This is a nanobody (VHH) design against a lactadherin-like protein from the coral Dendronephthya gigantea; the target sequence shown may be one domain of it. Residues are numbered sequentially along each chain shown, not by an antibody scheme.

Target sequence: MVNTIPCKAGEKTLGVEDNKKVKDSQLTSSSYWKTSHSAAYGRVFNHSGKWGRGWRAGIDNKNQWIQVDLGEKEVVSGIATQRGRYYQNHDHACLVKTYSVEHSLNGTTFESYKDGGVDKIFDGNSDYKTIVKNVLFPPITARYIRIHPVSWHVNICMRIELYGCY

Starting nanobody sequence: DVQLVESGGGLVQPGGSLRLSCAASGDIEMIVRMGWYRQAPGKQRELVATISYFGNKNYADSVKGRFTISRDNAKNTVYLQMNSLRPEDTAVYYCNALMLDDEDDLLDYWGQGTLVTVSS

Predicted structure:
Amino acid sequence: MVNTIPCKAGEKTLGVEDNKKVKDSQLTSSSYWKTSHSAAYGRVFNHSGKWGRGWRAGIDNKNQWIQVDLGEKEVVSGIATQRGRYYQNHDHACLVKTYSVEHSLNGTTFESYKDGGVDKIFDGNSDYKTIVKNVLFPPITARYIRIHPVSWHVNICMRIELYGCY
Amino acid sequence: DVQLVESGGGLVQPGGSLRLSCAASGDIEMIVRMGWYRQAPGKQRELVATISYFGNKNYADSVKGRFTISRDNAKNTVYLQMNSLRPEDTAVYYCNALMLDDEDDLLDYWGQGTLVTVSS
Repeated sequence: MVNTIPCKAGEKTLGVEDNKKVKDSQLTSSSYWKTSHSAAYGRVFNHSGKWGRGWRAGIDNKNQWIQVDLGEKEVVSGIATQRGRYYQNHDHACLVKTYSVEHSLNGTTFESYKDGGVDKIFDGNSDYKTIVKNVLFPPITARYIRIHPVSWHVNICMRIELYGCY
Repeated sequence: DVQLVESGGGLVQPGGSLRLSCAASGDIEMIVRMGWYRQAPGKQRELVATISYFGNKNYADSVKGRFTISRDNAKNTVYLQMNSLRPEDTAVYYCNALMLDDEDDLLDYWGQGTLVTVSS
């Protein structure tokens, strides 16, 4: 068994929150509903216009993803997710309940993150307030991370942050 | 409503150190970013440092390498460790918190300030 070295010197964010650290061009998706909900808005705490929050897929099915190109190979140790919203009140909040993860070094050949030989399904968001962090044990060495919604409430929408090791 | 209370200011000689604290209290949902700004007499308020909920830090060029910002999310408290202080660091230092309310809207809150004087 080959393990990625754990975060011995501590954990850091990879800066998806900050478009100066992870540029808008480094966030892509399989689809999006409107430009105000493109992958570029899929950052934690980000918003578009008065009411828009997050990436929203153009189609609500299990074939959708949001991708972060980290620009270089990084050790990825965790994922945080936050709900979205596409209209003016709580009734139009949306969130991803569960998701799986793919990763890549080259952006074309992707591998699923597995637990015990099967694709790991992470518990995401279940309410309108909580930011949910999941630990990747073992961490991934990757340049590209895809998050694949598996189940959702109302619509596929989300905002994300990634963690790595020092 | 939310209150920010700064502490740790004072008089210090050049080259010395101070540690500022700012605690948020009240109807707090989530503080997405905290930071420090400063204002010298006759000057505009300027950014010193910020730290996000996730620990993403930003510093003004004038303080990089000398100041360190940190945050205790459980206590809703931000700290500024100020080393190698210079007379030009003399200012009133203000705590800022950017809050996310239950409608996912962003609200700014400010403390009343704490005076730092660096004088030989």

Every structure and every binding outcome described here is a computational prediction; none has been measured in an assay.

## Round 1: p.Asp102Glu/p.Asp104Phe

If the binder is given p.Asp102Glu/p.Asp104Phe, it is predicted to bind the target worse, so the parent sequence stays as it was. Both residues sit in CDR3. In the parent sequence, Asp102 makes only slight contact with the target's Arg83, His90 and Lys129. Asp104 does far more: it forms salt bridges with the target's Arg53 and Arg159, lies against Arg53 and Arg83, and its backbone hydrogen-bonds to Arg53. The variant's pose is too uncertain to show what replaces these contacts. A likely reason is that phenylalanine has no charge to offer the arginines, although the two mutations are not separated here.

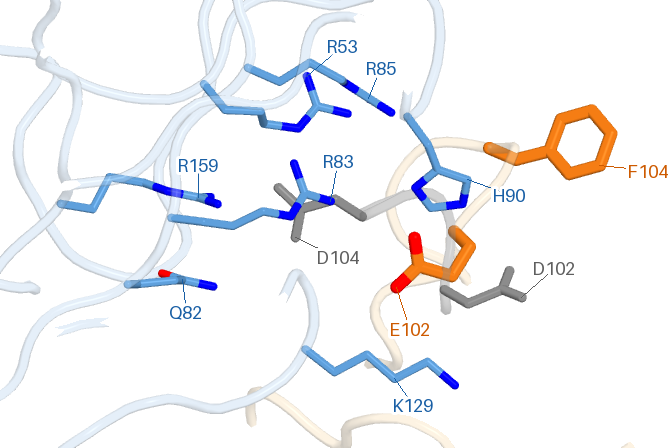
Close-up of p.Asp102Glu/p.Asp104Phe laid onto the parent pose, near the target's Arg53, Arg83, His90, Lys129 and Arg159, with old side chains gray, new ones orange and target residues blue. In every panel, a dashed line is a polar contact in that particular model; a bond that most other predictions lack is treated as absent in the text.

## Round 2: p.Val32Ile/p.Asp104Trp

In the p.Val32Ile/p.Asp104Trp variant, predicted recognition of the target is poorer than in the parent sequence, which is kept. Val32, in CDR1, rests against the target's Phe45 before the change, and isoleucine is a modest enlargement of the same greasy kind. Asp104 again gives up its negative charge, this time to a large aromatic ring. No reliable pose is available for either new side chain. The loss of charge opposite Arg53 and Arg159 probably matters, but the share owed to position 32 remains unknown.

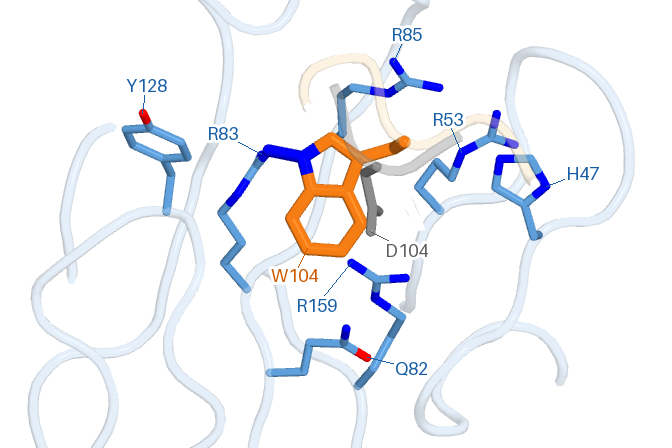
Close-up of p.Asp104Trp with the target's His47, Arg53, Arg83, Arg85 and Arg159.

## Round 3: p.Asp102Asn

The p.Asp102Asn mutation is predicted to be neutral for binding, and the parent sequence is unchanged. It removes the negative charge of this CDR3 residue while keeping a polar side chain of nearly the same size. In the parent sequence, Asp102 has only slight contact with the target's Arg83, His90 and Lys129, and the pose around Asn102 is not dependable. The result suggests that a negative charge at position 102 is not essential, which sets it apart from its neighbor at 104.

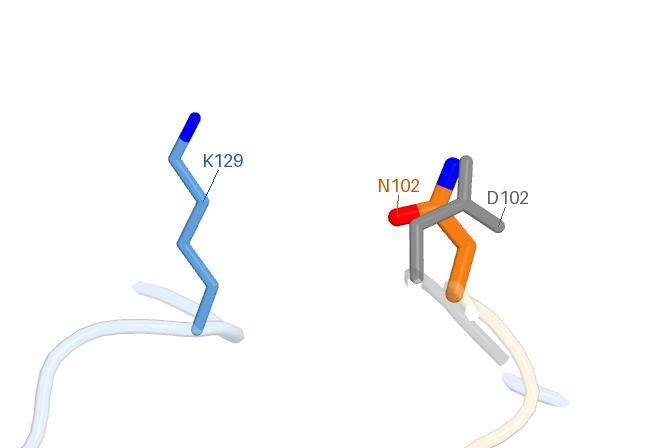
Close-up of p.Asp102Asn with the target's Lys129.

## Round 4: p.Tyr53Ile/p.Asn58Gly

Under p.Tyr53Ile/p.Asn58Gly, the modelled interface with the target becomes weaker, and the parent sequence is retained. Both positions belong to CDR2. Tyr53 lies against the target's Phe45, while Asn58 has only a glancing contact with Asp18. The new contacts cannot be read with confidence. Isoleucine is still hydrophobic but lacks the aromatic ring that tyrosine sets beside Phe45, a plausible source of the loss. Removing the side chain at position 58 could also contribute, and this round cannot tell the two apart.

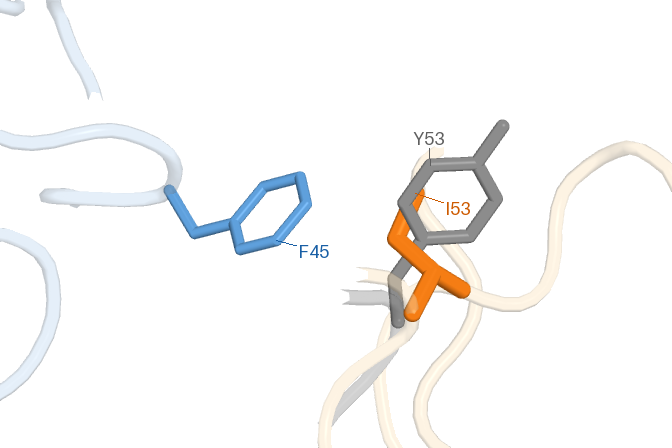
Close-up of p.Tyr53Ile with the target's Phe45.

## Round 5: p.Asn56Leu

Within the binder, the p.Asn56Leu change is predicted to increase affinity for the target, and it is carried forward into a new parent sequence. Asn56 sits in CDR2, where it hydrogen-bonds to the target's Lys21. Leucine cannot make that bond, but it settles against Thr13, Glu17, Asp18 and Lys21. The likely lesson is that a hydrophobic side chain gains more from contact across this patch than asparagine gains from its single polar interaction. As the only mutation in the round, p.Asn56Leu can take the credit.

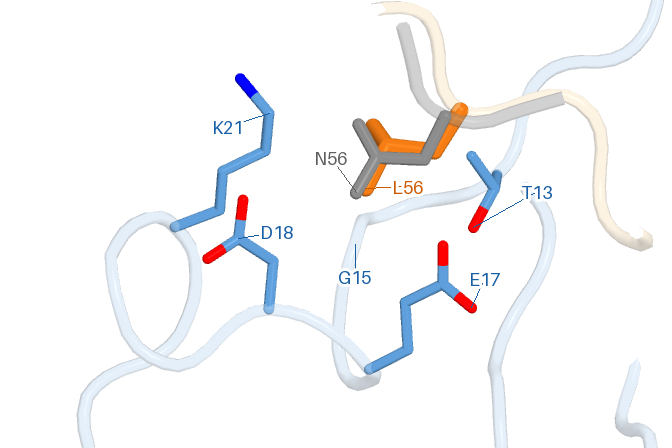
Close-up of p.Asn56Leu with the target's Thr13, Gly15, Glu17, Asp18 and Lys21.

## Round 6: p.Phe54Leu

If the binder is given p.Phe54Leu, it is expected to bind the target no differently, and the parent sequence keeps its phenylalanine. This CDR2 residue lies among the target's Val44, Phe45, Ala80, Ile131, Glu161 and Tyr163. Leucine keeps the contacts with Val44, Phe45, Ile131 and Glu161 but loses those with Ala80 and Tyr163. Nearby, Leu56 also drops its contacts with Thr13 and Asp18. Leucine is smaller but still hydrophobic, which may be enough to hold the core of this contact.

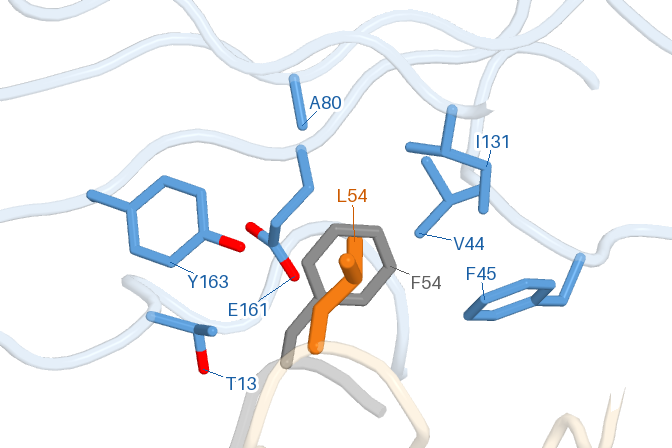
Close-up of p.Phe54Leu with the target's Val44, Phe45, Ala80, Ile131, Glu161 and Tyr163.

## Round 7: p.Glu103Tyr

In the p.Glu103Tyr variant, predicted recognition of the target is equal to that of the parent sequence, which is not replaced. Glu103, in CDR3, has a backbone hydrogen bond to the target's Arg85, and its side chain both hydrogen-bonds to His90 and lies against it. With tyrosine, the backbone bond remains and so does the contact with His90, while the side chain's hydrogen bond disappears. An aromatic ring beside the histidine may make up for the polar interaction that is lost.

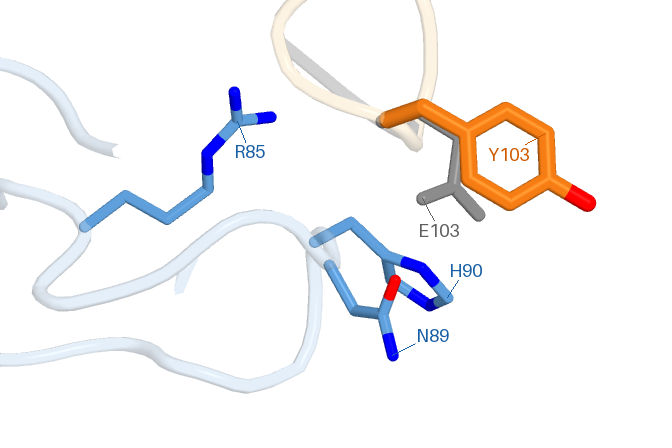
Close-up of p.Glu103Tyr with the target's Arg85, Asn89 and His90.

## Round 8: p.Asp102Gly

The p.Asp102Gly mutation is predicted to hurt binding, so the parent sequence keeps its aspartate. In the current model, Asp102 forms a salt bridge with the target's Lys129. Glycine ends it, leaving only slight contact with Arg83. Lost charge alone is a poor explanation, because p.Asp102Asn, tested on an earlier parent, also removed the charge and was predicted to be neutral. The difference may be that asparagine still has a polar side chain, whereas glycine has none.

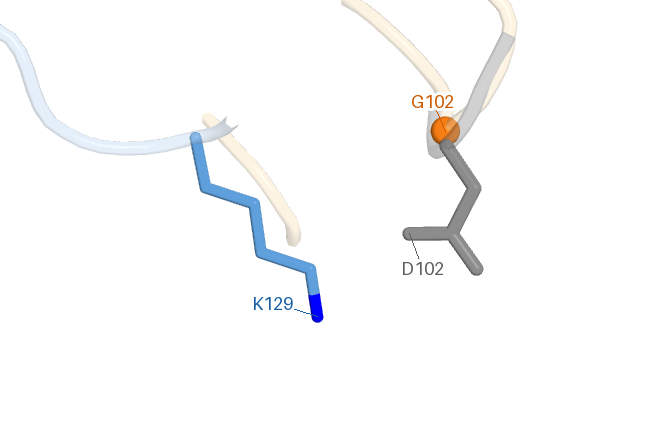
Close-up of p.Asp102Gly with the target's Lys129.

## Round 9: p.Tyr53Val

Under p.Tyr53Val, the interface with the target is predicted to become much weaker, and the parent sequence stands. Tyr53 now touches both Phe45 and Ile131 of the target. The model gives no trustworthy placement for the valine. Because this is a single mutation, the large loss belongs to position 53 itself. Valine is much smaller than tyrosine and has no aromatic ring, so it probably covers too little of this hydrophobic surface.

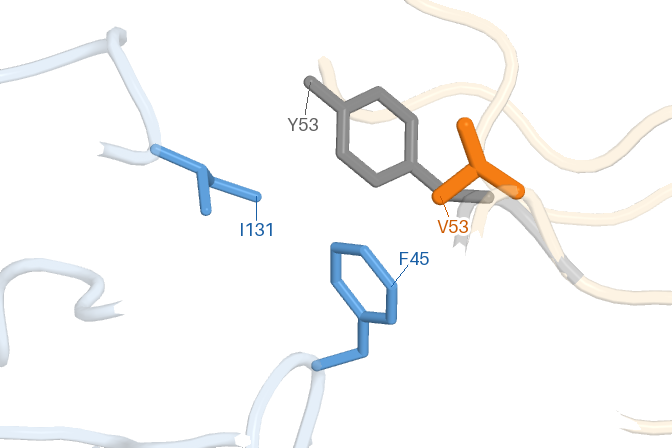
Close-up of p.Tyr53Val with the target's Phe45 and Ile131.

## Round 10: p.Asp104Tyr

Within the binder, the p.Asp104Tyr change is predicted to decrease affinity for the target sharply, and it is not adopted. Asp104 holds salt bridges with the target's Arg53 and Arg159, lies against Arg53 and Arg83, and has backbone hydrogen bonds to His47 and Arg53. The pose with tyrosine is unreliable, so the fate of each contact is unknown. This time the mutation stands alone. It supports the inference from the phenylalanine and tryptophan variants: a bulky, uncharged aromatic is a poor substitute for a negative charge among arginines.

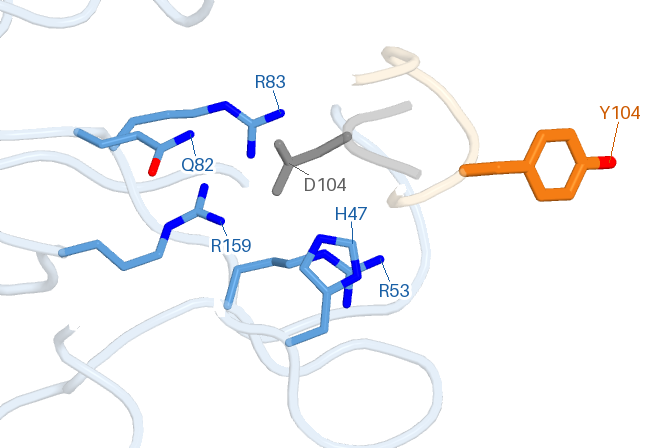
Close-up of p.Asp104Tyr laid onto the parent pose, with the target's His47, Arg53, Arg83 and Arg159.

## Round 11: p.Tyr53Ile/p.Phe54Trp/p.Leu56Gln

If the binder is given p.Tyr53Ile/p.Phe54Trp/p.Leu56Gln, it is predicted to bind the target far worse, and the parent sequence remains. These neighbors in CDR2 cover a continuous stretch of the target: Tyr53 meets Phe45 and Ile131; Phe54 reaches from Val44 to Tyr163; Leu56 rests against Thr13, Glu17, Asp18 and Lys21. None of the replacements has a dependable pose. Loss of the tyrosine ring is a reasonable suspect, given the valine result, but the effects of the larger aromatic at 54 and the polar side chain at 56 cannot be judged separately.

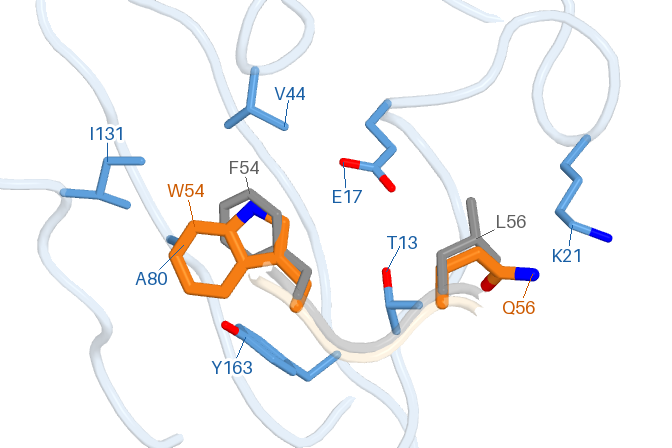
Close-up of p.Phe54Trp/p.Leu56Gln laid onto the parent pose, with the target's Thr13, Glu17, Lys21, Val44, Ile131 and Tyr163.

## Round 12: p.Val32Met/p.Asp102His

In the p.Val32Met/p.Asp102His variant, predicted recognition of the target is improved over the parent sequence, and both mutations are carried forward. Val32 touches only Phe45; Met32 touches Phe45 and His47. At 102, the salt bridge with Lys129 gives way to contact with His90 and a backbone hydrogen bond to Arg83. Elsewhere, Leu100 gains His47 and Glu103 gains contacts with Asn89 and His90, while Glu29 loses its salt bridge with Lys129. Methionine's greater length may help it reach further, but the benefit cannot be divided between the two mutations.

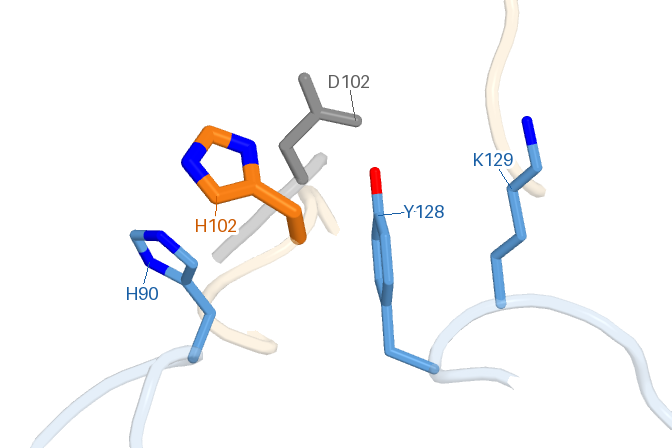
Close-up of p.Asp102His with the target's His90, Tyr128 and Lys129.

## Round 13: p.Tyr53Asn/p.Leu56Phe

The p.Tyr53Asn/p.Leu56Phe change is predicted to hurt binding badly, and the parent sequence is kept. Before it, Tyr53 lies against the target's Phe45 and Leu56 against Thr13 and Asp18. Afterward, neither side chain can be placed with confidence. Asparagine is small and polar where the target presents an aromatic ring, so its arrival probably contributes to the loss. Whether phenylalanine is too large for position 56 is left open, since it was never tried there alone.

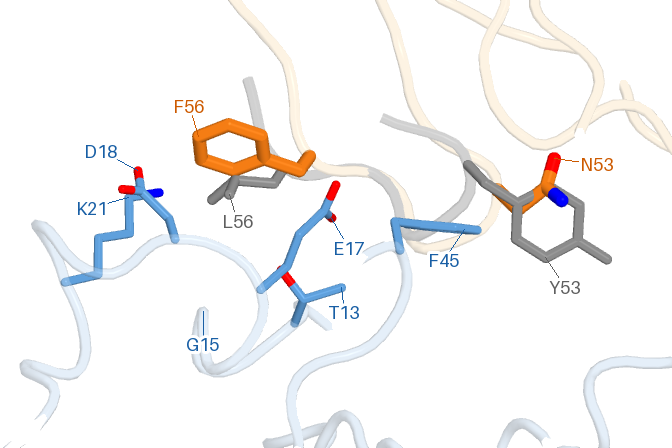
Close-up of p.Tyr53Asn/p.Leu56Phe with the target's Thr13, Glu17, Asp18, Lys21 and Phe45.

## Round 14: p.Ile31Leu/p.Phe54Leu/p.Glu103Tyr

Under p.Ile31Leu/p.Phe54Leu/p.Glu103Tyr, the interface with the target is predicted to become stronger, and all these mutations enter the new parent sequence. Residue 31, in CDR1, has no steady contact with the target before or after. Leu54 keeps Val44, Phe45 and Glu161 but loses Ile131 and Tyr163. Tyr103 keeps its backbone hydrogen bond to Arg85 and its contact with His90, but the glutamate's side-chain hydrogen bonds go. The contacts do not explain the gain. On an earlier parent, p.Phe54Leu and p.Glu103Tyr were each predicted to be neutral alone; p.Ile31Leu has not been isolated.

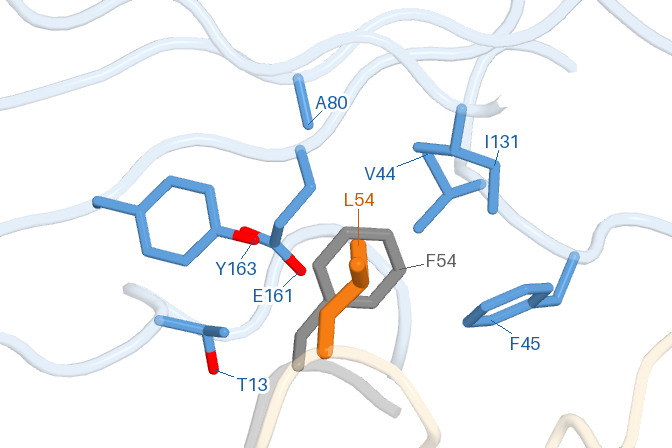
Close-up of p.Phe54Leu with the target's Val44, Phe45, Ile131, Glu161 and Tyr163.

## Round 15: p.Glu29Phe/p.Met30Ile/p.His102Gly

Within the binder, the p.Glu29Phe/p.Met30Ile/p.His102Gly change is predicted to decrease affinity for the target, and the parent sequence is retained. In CDR1, Phe29 gains contact with the target's Tyr128 and Lys129, while residue 30 keeps Phe45 but exchanges Ile131 for Lys129. In CDR3, Gly102 preserves the backbone hydrogen bond to Arg83. Leu100, however, loses His47, and Asp104 trades a salt bridge with Arg83 for one with Arg53. New contacts at position 29 evidently do not guarantee a better prediction, and the cause of the loss is not isolated.

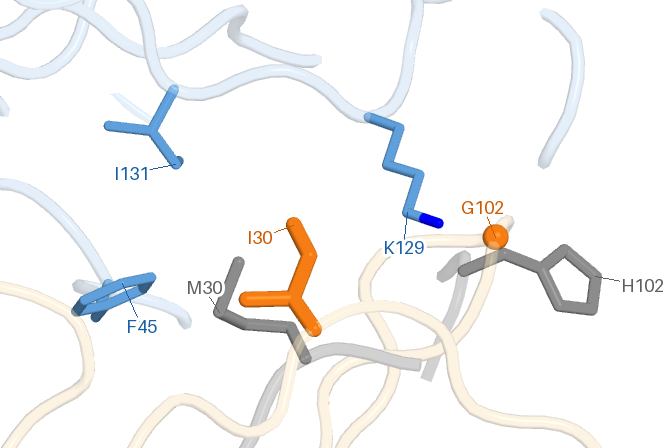
Close-up of p.Met30Ile/p.His102Gly with the target's Phe45, Lys129 and Ile131.

## Round 16: p.Glu29Phe/p.Met30Ile/p.Leu100Met

If the binder is given p.Glu29Phe/p.Met30Ile/p.Leu100Met, it is predicted to bind the target about equally well, and the parent sequence does not change. Phe29 touches Lys129, Ile30 keeps Phe45 but loses Ile131, and Met100, in CDR3, keeps both Phe45 and His47. Leucine and methionine are both hydrophobic, which fits their similar contacts. The previous round shared the mutations at 29 and 30 yet was predicted to be worse. That casts suspicion on glycine at 102, although p.Leu100Met could instead be offsetting a loss.

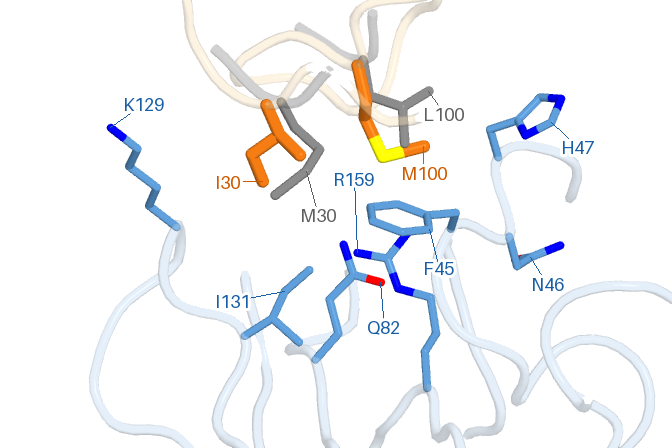
Close-up of p.Met30Ile/p.Leu100Met with the target's Phe45, His47, Lys129 and Ile131.

## Round 17: p.Met30Phe/p.Tyr103Phe/p.Asp104Glu

In the p.Met30Phe/p.Tyr103Phe/p.Asp104Glu variant, predicted recognition of the target is far poorer than in the parent sequence, which is kept. Phe30 retains contact with Phe45 and Ile131. Phe103 loses the backbone hydrogen bond to Arg85 and the contact with His90. Glu104 keeps its charge and forms salt bridges with Arg53, Arg83 and Arg159, yet His102 loses its backbone bond to Arg83 and Asp105 its salt bridge with Arg53. Salt bridges at 104 are therefore not sufficient by themselves, and the contacts do not show which mutation does the damage.

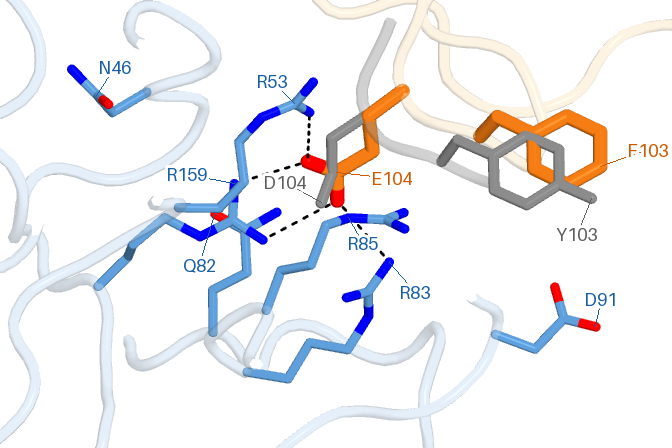
Close-up of p.Tyr103Phe/p.Asp104Glu with the target's Arg53, Arg83, Arg85, Asp91 and Arg159.

## Round 18: p.Met30Ile/p.Met32Val

The p.Met30Ile/p.Met32Val change is predicted to hurt binding, and the parent sequence stands. Both residues are in CDR1. Met30 touches the target's Phe45 and Ile131, but Ile30 keeps only Ile131. Met32 touches Phe45 and His47, but Val32 keeps only Phe45. The shorter, branched side chains probably cover less of this hydrophobic surface, though the round does not say which position matters more.

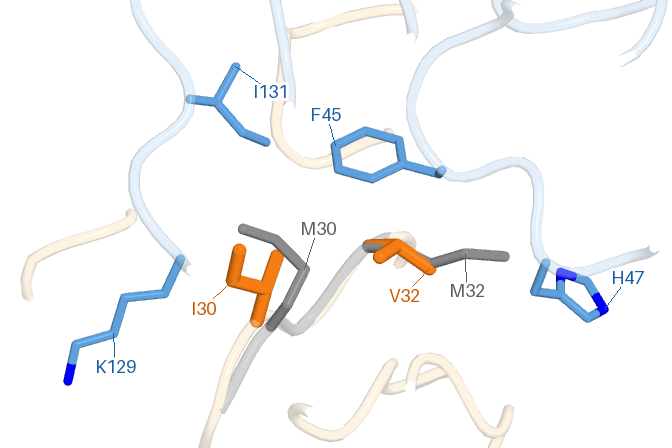
Close-up of p.Met30Ile/p.Met32Val with the target's Phe45, His47, Lys129 and Ile131.

## The final design

The overall best is the sequence adopted in round 14. It is predicted to bind far better than the starting design, with moderate confidence in its modelled interface. It differs from the start by p.Ile31Leu, p.Val32Met, p.Phe54Leu, p.Asn56Leu, p.Asp102His and p.Glu103Tyr.

Final nanobody sequence: DVQLVESGGGLVQPGGSLRLSCAASGDIEMLMRMGWYRQAPGKQRELVATISYLGLKNYADSVKGRFTISRDNAKNTVYLQMNSLRPEDTAVYYCNALMLDHYDDLLDYWGQGTLVTVSS

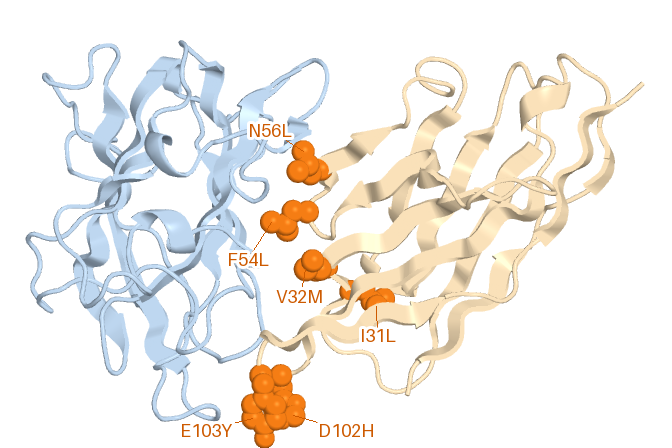
The whole final complex, with the target pale blue, the binder pale orange and the side chains that differ from the start shown as orange spheres.

## What this target wants from a binder

The predictions favor a binder that pairs a hydrophobic surface with a precisely placed negative charge. The clearest demands are at positions 53 and 104. Position 53 favors tyrosine beside the target's Phe45: valine alone is far worse, and isoleucine and asparagine appear only in losing combinations. Position 104 favors aspartate among Arg53, Arg83 and Arg159. Tyrosine alone is far worse there, and phenylalanine and tryptophan fail in combinations. Glutamate also fails in company, so a matching charge is no guarantee.

Position 56 favors leucine over asparagine, the one gain traced to a single mutation. Glutamine and phenylalanine there remain unproven, as both came with changes at 53. Position 54 accepts phenylalanine or leucine against Val44 and Phe45; tryptophan was seen only in a poor combination.

Methionine at 30 and 32 suits the surface around Phe45, but the evidence comes entirely from combined mutations. Position 102 tolerates asparagine and is compatible with histidine, while glycine is best avoided. Position 103 accepts glutamate or tyrosine near His90; phenylalanine is doubtful. Ser52, hydrogen-bonded to Glu17, and Asp105, paired with Arg53, were never varied, so their importance is untested.

Above all, the predictions advise against removing the ring at 53 or the negative charge at 104, and against judging a mutation by its new contacts alone.